# Mutating a nanobody against a Cro/C1-type helix-turn-helix protein

The starting design was a 114-residue nanobody, modelled with its three CDR loops and part of its framework against a Cro/C1-type helix-turn-helix DNA-binding domain-containing protein from Parapedobacter koreensis. All structures were computer models, and effects on binding were predicted from them, not measured.

Target sequence: MIIIFFKSYFYGCDYRQMALKQETLTPLGYYLAKKPVSKSKLGRMTGITKDRVGNLCNNIKSKPTIEEVYLIGLAVDGTYEKLMEYLCDGIELRPESEWDVTNAKEDY

Starting nanobody: QVQLQESGGGLVQAGGSLRLSCAASGSSISKLIAGWYRQAPGKQREFVAISRKGDTDYAGSVKGRFTISRDNAKNTVYLQMNSLEPEDTAVYYCNVLIGYNQYWGQGTQVTVSA

A model of the two together, with the target as the first chain:
Amino acid sequence: MIIIFFKSYFYGCDYRQMALKQETLTPLGYYLAKKPVSKSKLGRMTGITKDRVGNLCNNIKSKPTIEEVYLIGLAVDGTYEKLMEYLCDGIELRPESEWDVTNAKEDY
Amino acid sequence: QVQLQESGGGLVQAGGSLRLSCAASGSSISKLIAGWYRQAPGKQREFVAISRKGDTDYAGSVKGRFTISRDNAKNTVYLQMNSLEPEDTAVYYCNVLIGYNQYWGQGTQVTVSA
């Protein structure tokens, strides 16, 4: 018998239970599910309430503030850059061809 | 901006297999969260599978039967569905996130007959 273990580390957010509530995964929820920091401990480290952290993990309409990203990054990674880069994956400037005006109407 | 096109749905007998594809254009999905959701008639859309790079997760009802994967060279996400059951009948949607913005395909019908 072959036993296949599928393991997902789920510390800060109970992501699988939250996903079953028909809400789309939030980027922050997916990130925190893989970090070894409970919602409780995260709250003590950052001052962000447990309810706010839960909402950030399971409600796509709840976006973290810049301060929250900074603090959460410090708490789970020791630096803010990894979380910031992760949350901004795929965000790009518009195509360079759109930066210049052709008829001088860009100014407002 | 990013556009998603699902394919691979169809009619299949219980116990059978299908592979769904979600071809993306307009942005690379290599770093993005991508996933599959499904909606049966009269029901709410529900989570099926999610992937980011090499990390994956599944709804309990499909774990062990469904596999999400991707081909970054083709900018495509796949859902391999094995051991299909009539309860898997639904419209399947792929989804990607760019930041907190969600992008959905139009869906592909999967029908599993007894």

With each chain numbered sequentially, Tyr100 in CDR3 lay against target Pro27, Ile60, Lys63 and Pro64 and hydrogen-bonded to the target's Leu28 backbone. In CDR2, Arg52 and Asp57 formed salt bridges with target Asp89 and Arg16, respectively. Ile33 in CDR1 met target Pro27 and Tyr86, while framework Tyr37 rested on target Thr24.

1. Mutating Asp55 to Glu in CDR2 left predicted affinity about the same. The aspartate's backbone had hydrogen-bonded to target Tyr30, whereas the longer glutamate, with the same charge, only grazed target Tyr30 and Lys34. The starting sequence remained the working design.

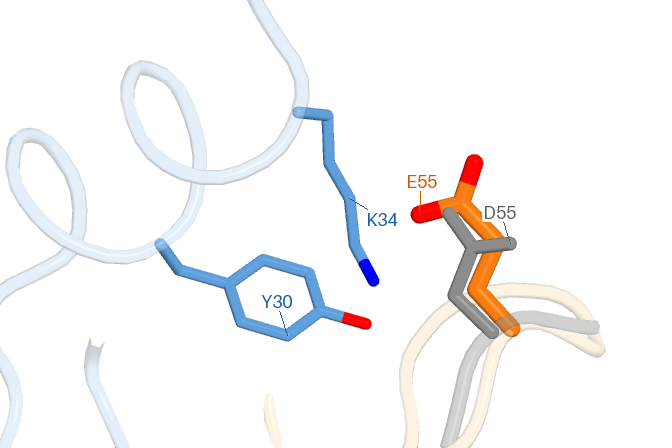
Asp55 to Glu, with the old side chain gray, the new one orange, and target Tyr30 and Lys34 blue. Dashes in these pictures mark polar contacts in a single prediction; the text counts only contacts that most of the models share.

2. Asp57 to Ser in CDR2, with Leu97 to Asn and Tyr100 to Ile in CDR3, brought a large predicted loss. The variant could not be placed reliably and was dropped. It lacked the charge that paired with target Arg16, and the leucine and aromatic ring that covered target Pro27; any of these could have mattered.

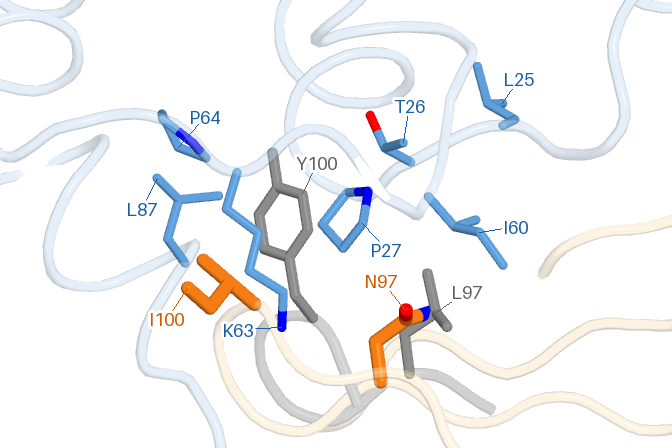
Tyr100 to Ile and Leu97 to Asn, near target Pro27, Ile60, Lys63 and Pro64.

3. With Thr56 to Val in CDR2 and Gly99 to Met in CDR3, predicted affinity fell sharply. Thr56 had only brushed target Tyr30, while Gly99 had made a backbone-to-backbone hydrogen bond with target Asp89. Methionine may have crowded that close approach, but the discarded variant gave no dependable structure to check.

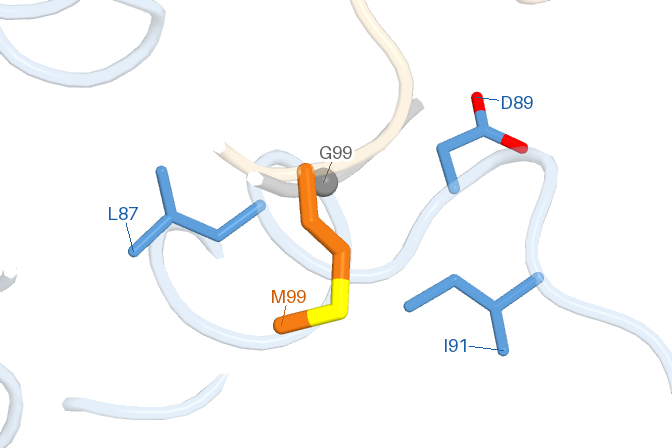
Gly99 to Met, beside target Leu87, Asp89 and Ile91.

4. The CDR3 mutations Tyr100 to Leu and Gln102 to Thr greatly decreased predicted affinity, leaving the binding geometry uncertain. Both original residues had touched target Ile60, and Gln102 also met target Thr24. Perhaps the shorter replacements could not span this surface. Neither was kept.

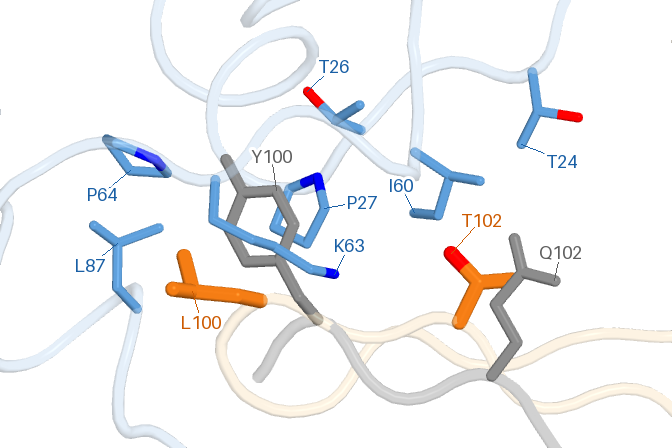
Tyr100 to Leu and Gln102 to Thr, with target Thr24, Pro27, Ile60 and Pro64.

5. Arg52 to Lys, Lys53 to Arg and Thr56 to Ala, all in CDR2, gave a predicted gain. Lys52 preserved the contact with target Tyr86 and the salt bridge to Asp89, and added packing on target Tyr30. Arg53 now skimmed target Asp89, and position 56 stayed peripheral. All three entered the working design, their separate contributions unknown.

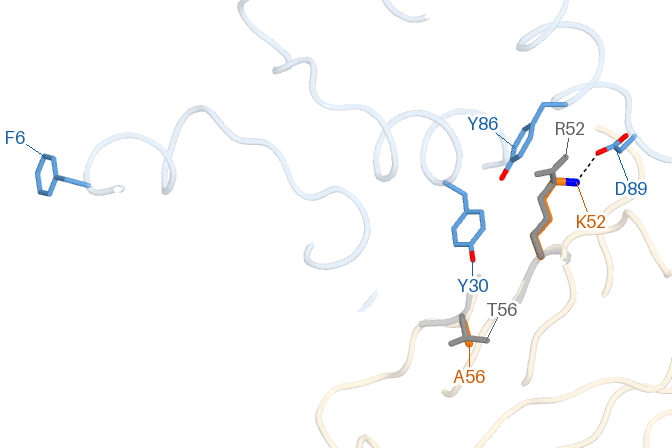
Arg52 to Lys and Thr56 to Ala, with target Tyr30, Tyr86 and Asp89.

6. Ile33 to Val in CDR1 and Asp55 to Leu in CDR2 caused a steep fall in predicted affinity and were rejected. In the working design, Ile33 lay on target Pro27 and Tyr30, and Asp55 against target Lys34. Trimming a hydrophobic contact or removing an acid beside a lysine could have hurt, though no trustworthy pose emerged.

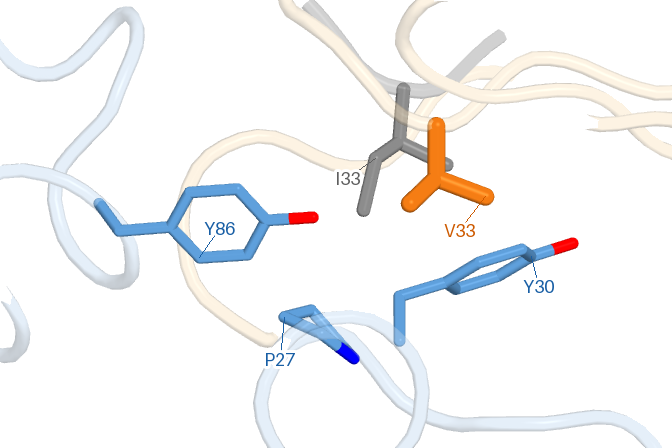
Ile33 to Val, among target Pro27, Tyr30 and Tyr86.

7. After Lys31 to Arg in CDR1 and Ile98 to Gln in CDR3, predicted affinity rose. Arg31 turned a glancing contact with target Asp89 into a salt bridge. Gln98 exchanged packing on target Gly90 and Ile91 for a hydrogen bond to the Gly90 backbone. Nanobody Leu32 and Tyr37 also gained contacts, and together these changes apparently outweighed losing the bond from Gly99 to target Asp89. Both mutations were carried forward.

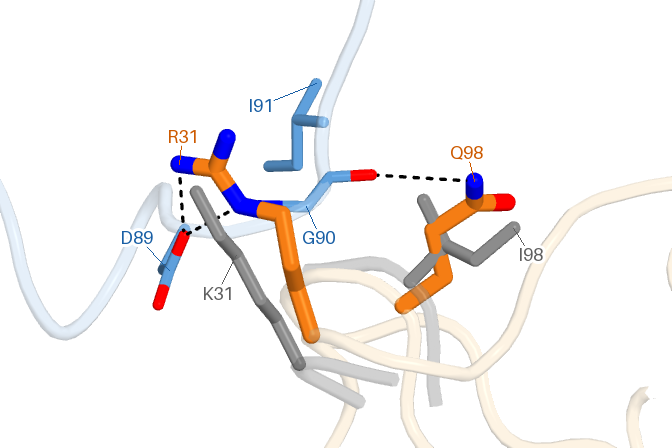
Ile98 to Gln and Lys31 to Arg, beside target Asp89, Gly90 and Ile91.

8. Lys52 to Tyr and Gly54 to Glu in CDR2 increased predicted affinity, and both joined the working design. Tyr52 replaced the salt bridge to target Asp89 with a hydrogen bond and still lay against target Tyr30 and Tyr86, plausibly good neighbours for a ring. Glu54 made no persistent contact, though an indirect contribution remained possible. Framework Arg45 also gained a salt bridge with target Glu23.

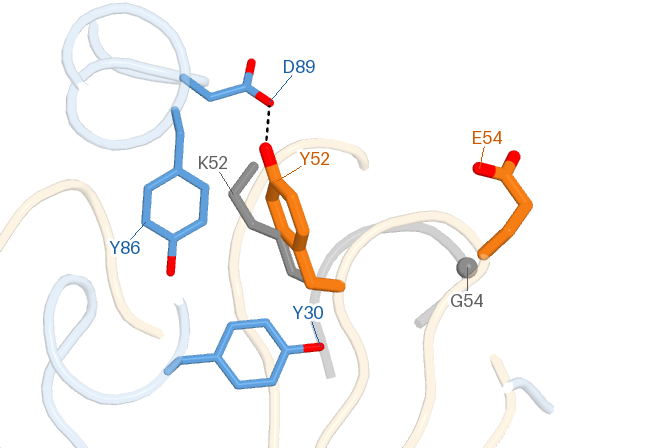
Lys52 to Tyr and Gly54 to Glu, with target Tyr30, Tyr86 and Asp89.

9. Arg31 to Ser, Asp57 to Ser and Tyr100 to Arg, one in each CDR, produced a large predicted loss and were set aside. Arg31 had touched target Asp89 and Gly90, Asp57 had bonded to target Tyr15 and Arg16, and Tyr100 had covered the patch around target Pro27. Arginine might have suited that largely nonpolar patch poorly, but the variant's placement was unresolved.

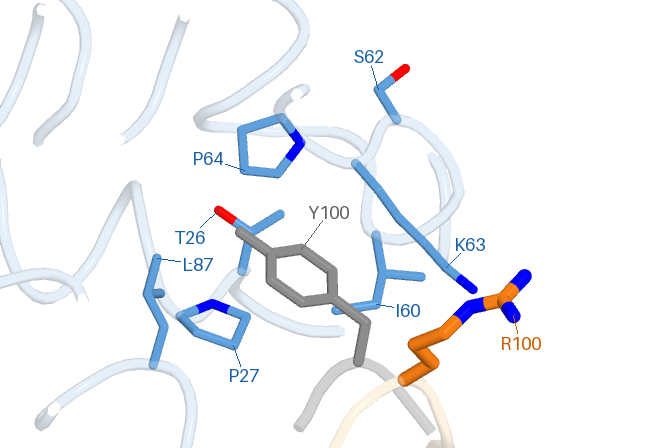
Tyr100 to Arg, overlaid on the earlier design's pose, near target Pro27, Ile60, Lys63 and Pro64.

10. With Leu32 to Ile in CDR1 and Tyr52 to Trp in CDR2, predicted affinity decreased. Position 32 lost its hold on target Gly90, while tryptophan retained tyrosine's partners. Farther away, the framework lost hydrogen bonds to target Thr24 and the salt bridge to target Glu23, suggesting a less favourable seating despite new contacts elsewhere. The working design stood.

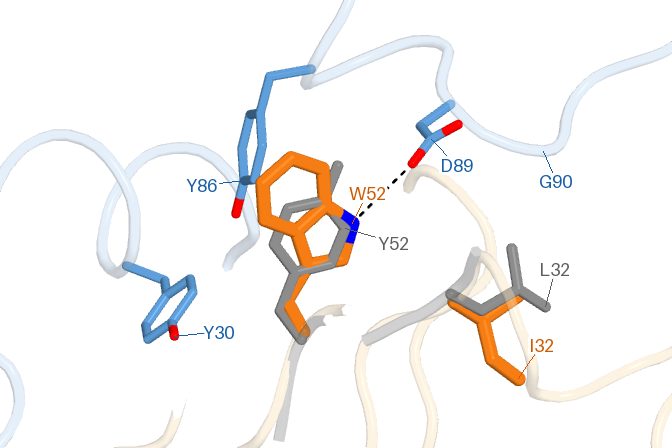
Tyr52 to Trp and Leu32 to Ile, with target Tyr30, Tyr86, Asp89 and Gly90.

11. Arg53 to Asn and Asp57 to Ser in CDR2 led to a predicted loss and were not retained. Arg53 had been forming a salt bridge with target Asp89, and Asp57 another with target Arg16. The neutral replacements gave up both, and a new hydrogen bond from Ser57 to target Lys34 seemingly did not compensate.

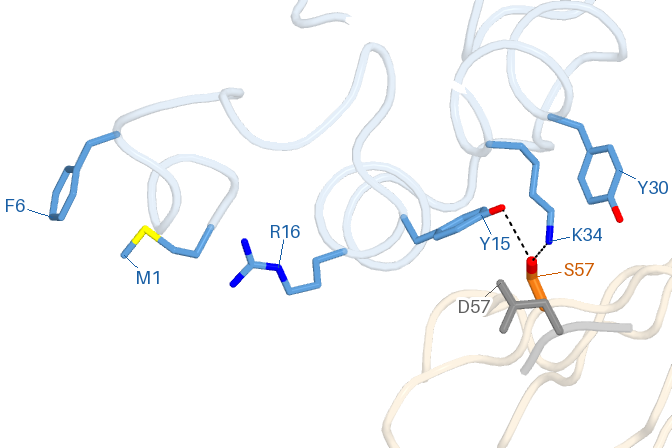
Asp57 to Ser, near target Tyr15, Arg16, Tyr30 and Lys34.

12. Asn101 to Arg in CDR3 raised predicted affinity and became part of the working design. Neither side chain touched the target consistently, so although the gain belonged to this mutation alone, the contacts did not explain it.

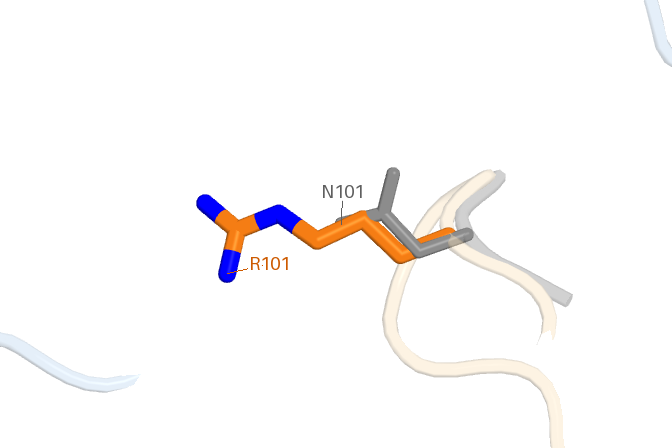
Asn101 to Arg, with no target residue near enough to draw.

13. When Tyr52 was mutated to Pro in CDR2, predicted affinity fell steeply. Proline still touched target Tyr30 but lost the packing on target Tyr86 and the hydrogen bond to Asp89. The missing ring and hydroxyl probably mattered, and proline's constrained backbone may also have disturbed the loop. Tyrosine stayed.

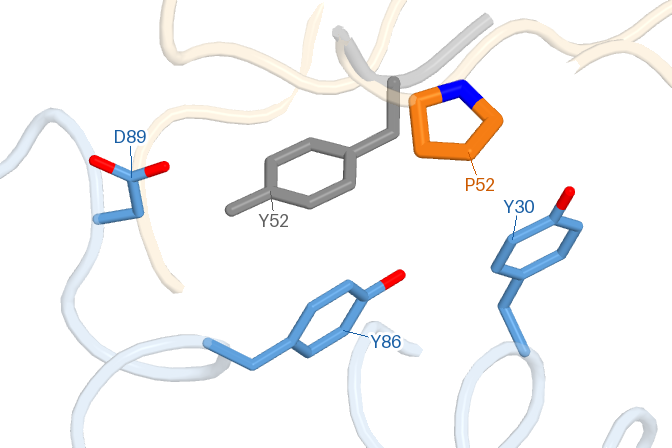
Tyr52 to Pro, beside target Tyr30, Tyr86 and Asp89.

14. Gly99 to Leu and Tyr100 to Ser in CDR3 resulted in a heavy predicted loss, with no convincing model of the complex, and were discarded. Glycine had sat lightly against target Pro27, Leu87 and Ile91, where leucine may not have fitted. Serine was probably too small to cover the surface under tyrosine.

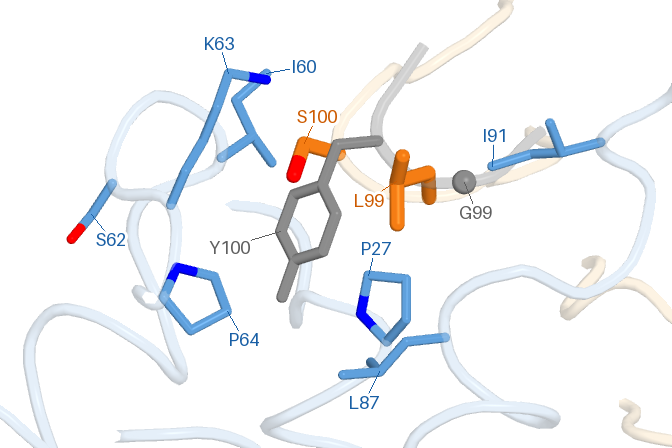
Tyr100 to Ser and Gly99 to Leu, with target Pro27, Ile60, Leu87 and Ile91.

15. Arg31 to Ser in CDR1 and Tyr52 to His in CDR2 sharply decreased predicted affinity. Serine gave up the salt bridge to target Asp89. Histidine still hydrogen-bonded to that aspartate and met target Tyr86, but no longer packed against target Tyr30. Lost charge, reduced packing or both could have been responsible, and neither mutation was adopted.

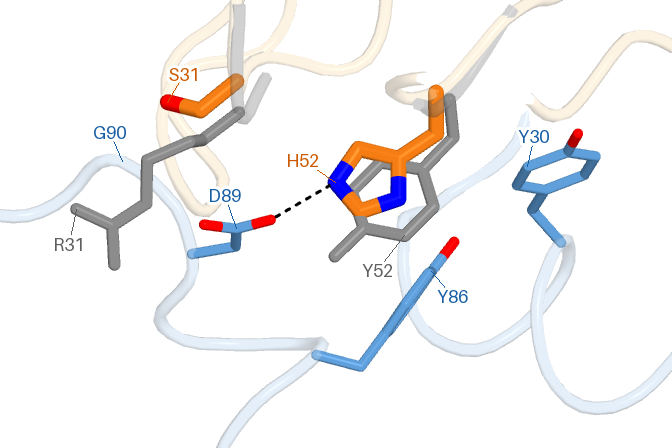
Tyr52 to His and Arg31 to Ser, near target Tyr30, Tyr86, Asp89 and Gly90.

16. Ala56 to Ile in CDR2 and Leu97 to Ile in CDR3 gave a large predicted loss and were left out. Position 56 lost its faint contact with target Tyr30, and position 97 moved from target Pro27 to Ile60. The whole nanobody shifted, breaking the contacts of its Tyr37 and Ile50 with target Leu25. Branching near the backbone at either site may have altered the fit.

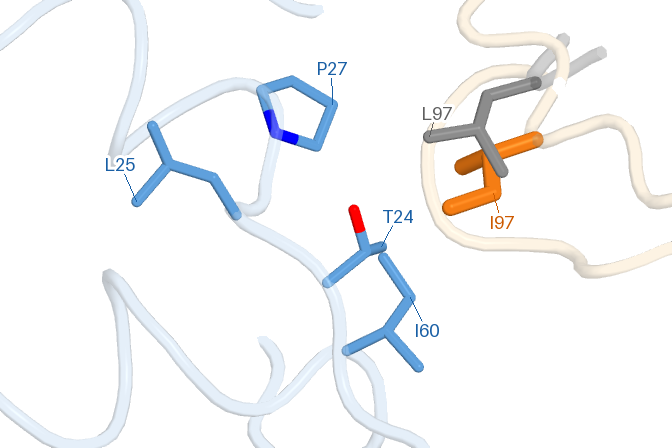
Leu97 to Ile, among target Thr24, Leu25, Pro27 and Ile60.

The best design overall was variant 12, with a confidently modelled interface and a large predicted gain over the start. It carried Lys31 to Arg, Arg52 to Tyr, Lys53 to Arg, Gly54 to Glu, Thr56 to Ala, Ile98 to Gln and Asn101 to Arg.

Final nanobody: QVQLQESGGGLVQAGGSLRLSCAASGSSISRLIAGWYRQAPGKQREFVAISYREDADYAGSVKGRFTISRDNAKNTVYLQMNSLEPEDTAVYYCNVLQGYRQYWGQGTQVTVSA

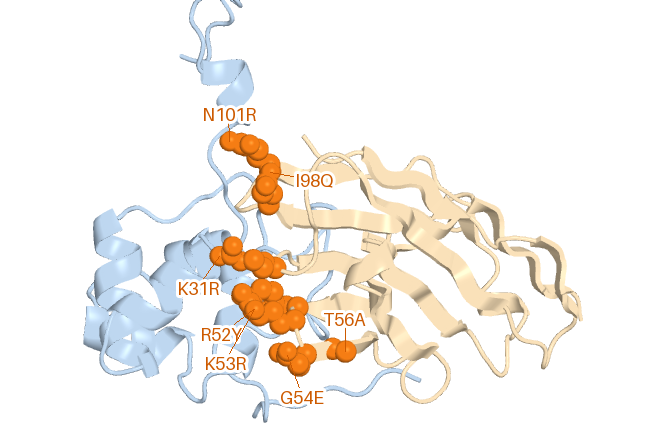
The final complex, with the target pale blue, the nanobody pale orange, and side chains that differ from the start as orange spheres.

Against this target, the predictions favoured two tyrosines that combined packing with hydrogen bonding: Tyr100 on the patch around target Pro27, Ile60 and Pro64, and Tyr52 against target Tyr30, Tyr86 and Asp89. Around them they favoured complementary charges, with Arg31 and Arg53 facing target Asp89, Asp57 facing target Arg16, and Asp55 facing target Lys34. Hydrophobic Ile33 and Leu97 covered target Pro27, while Tyr37 and Gln98 bonded to the target's backbone. Arg101 was preferred without an evident contact.

The clearest thing to avoid was proline at nanobody position 52. Predicted affinity also fell whenever the nanobody's Tyr100, Gly99, Leu97 or Asp57 was replaced, or its Arg31 became serine. Those mutations always came with others, so the predictions favoured keeping these residues without establishing what each was worth alone.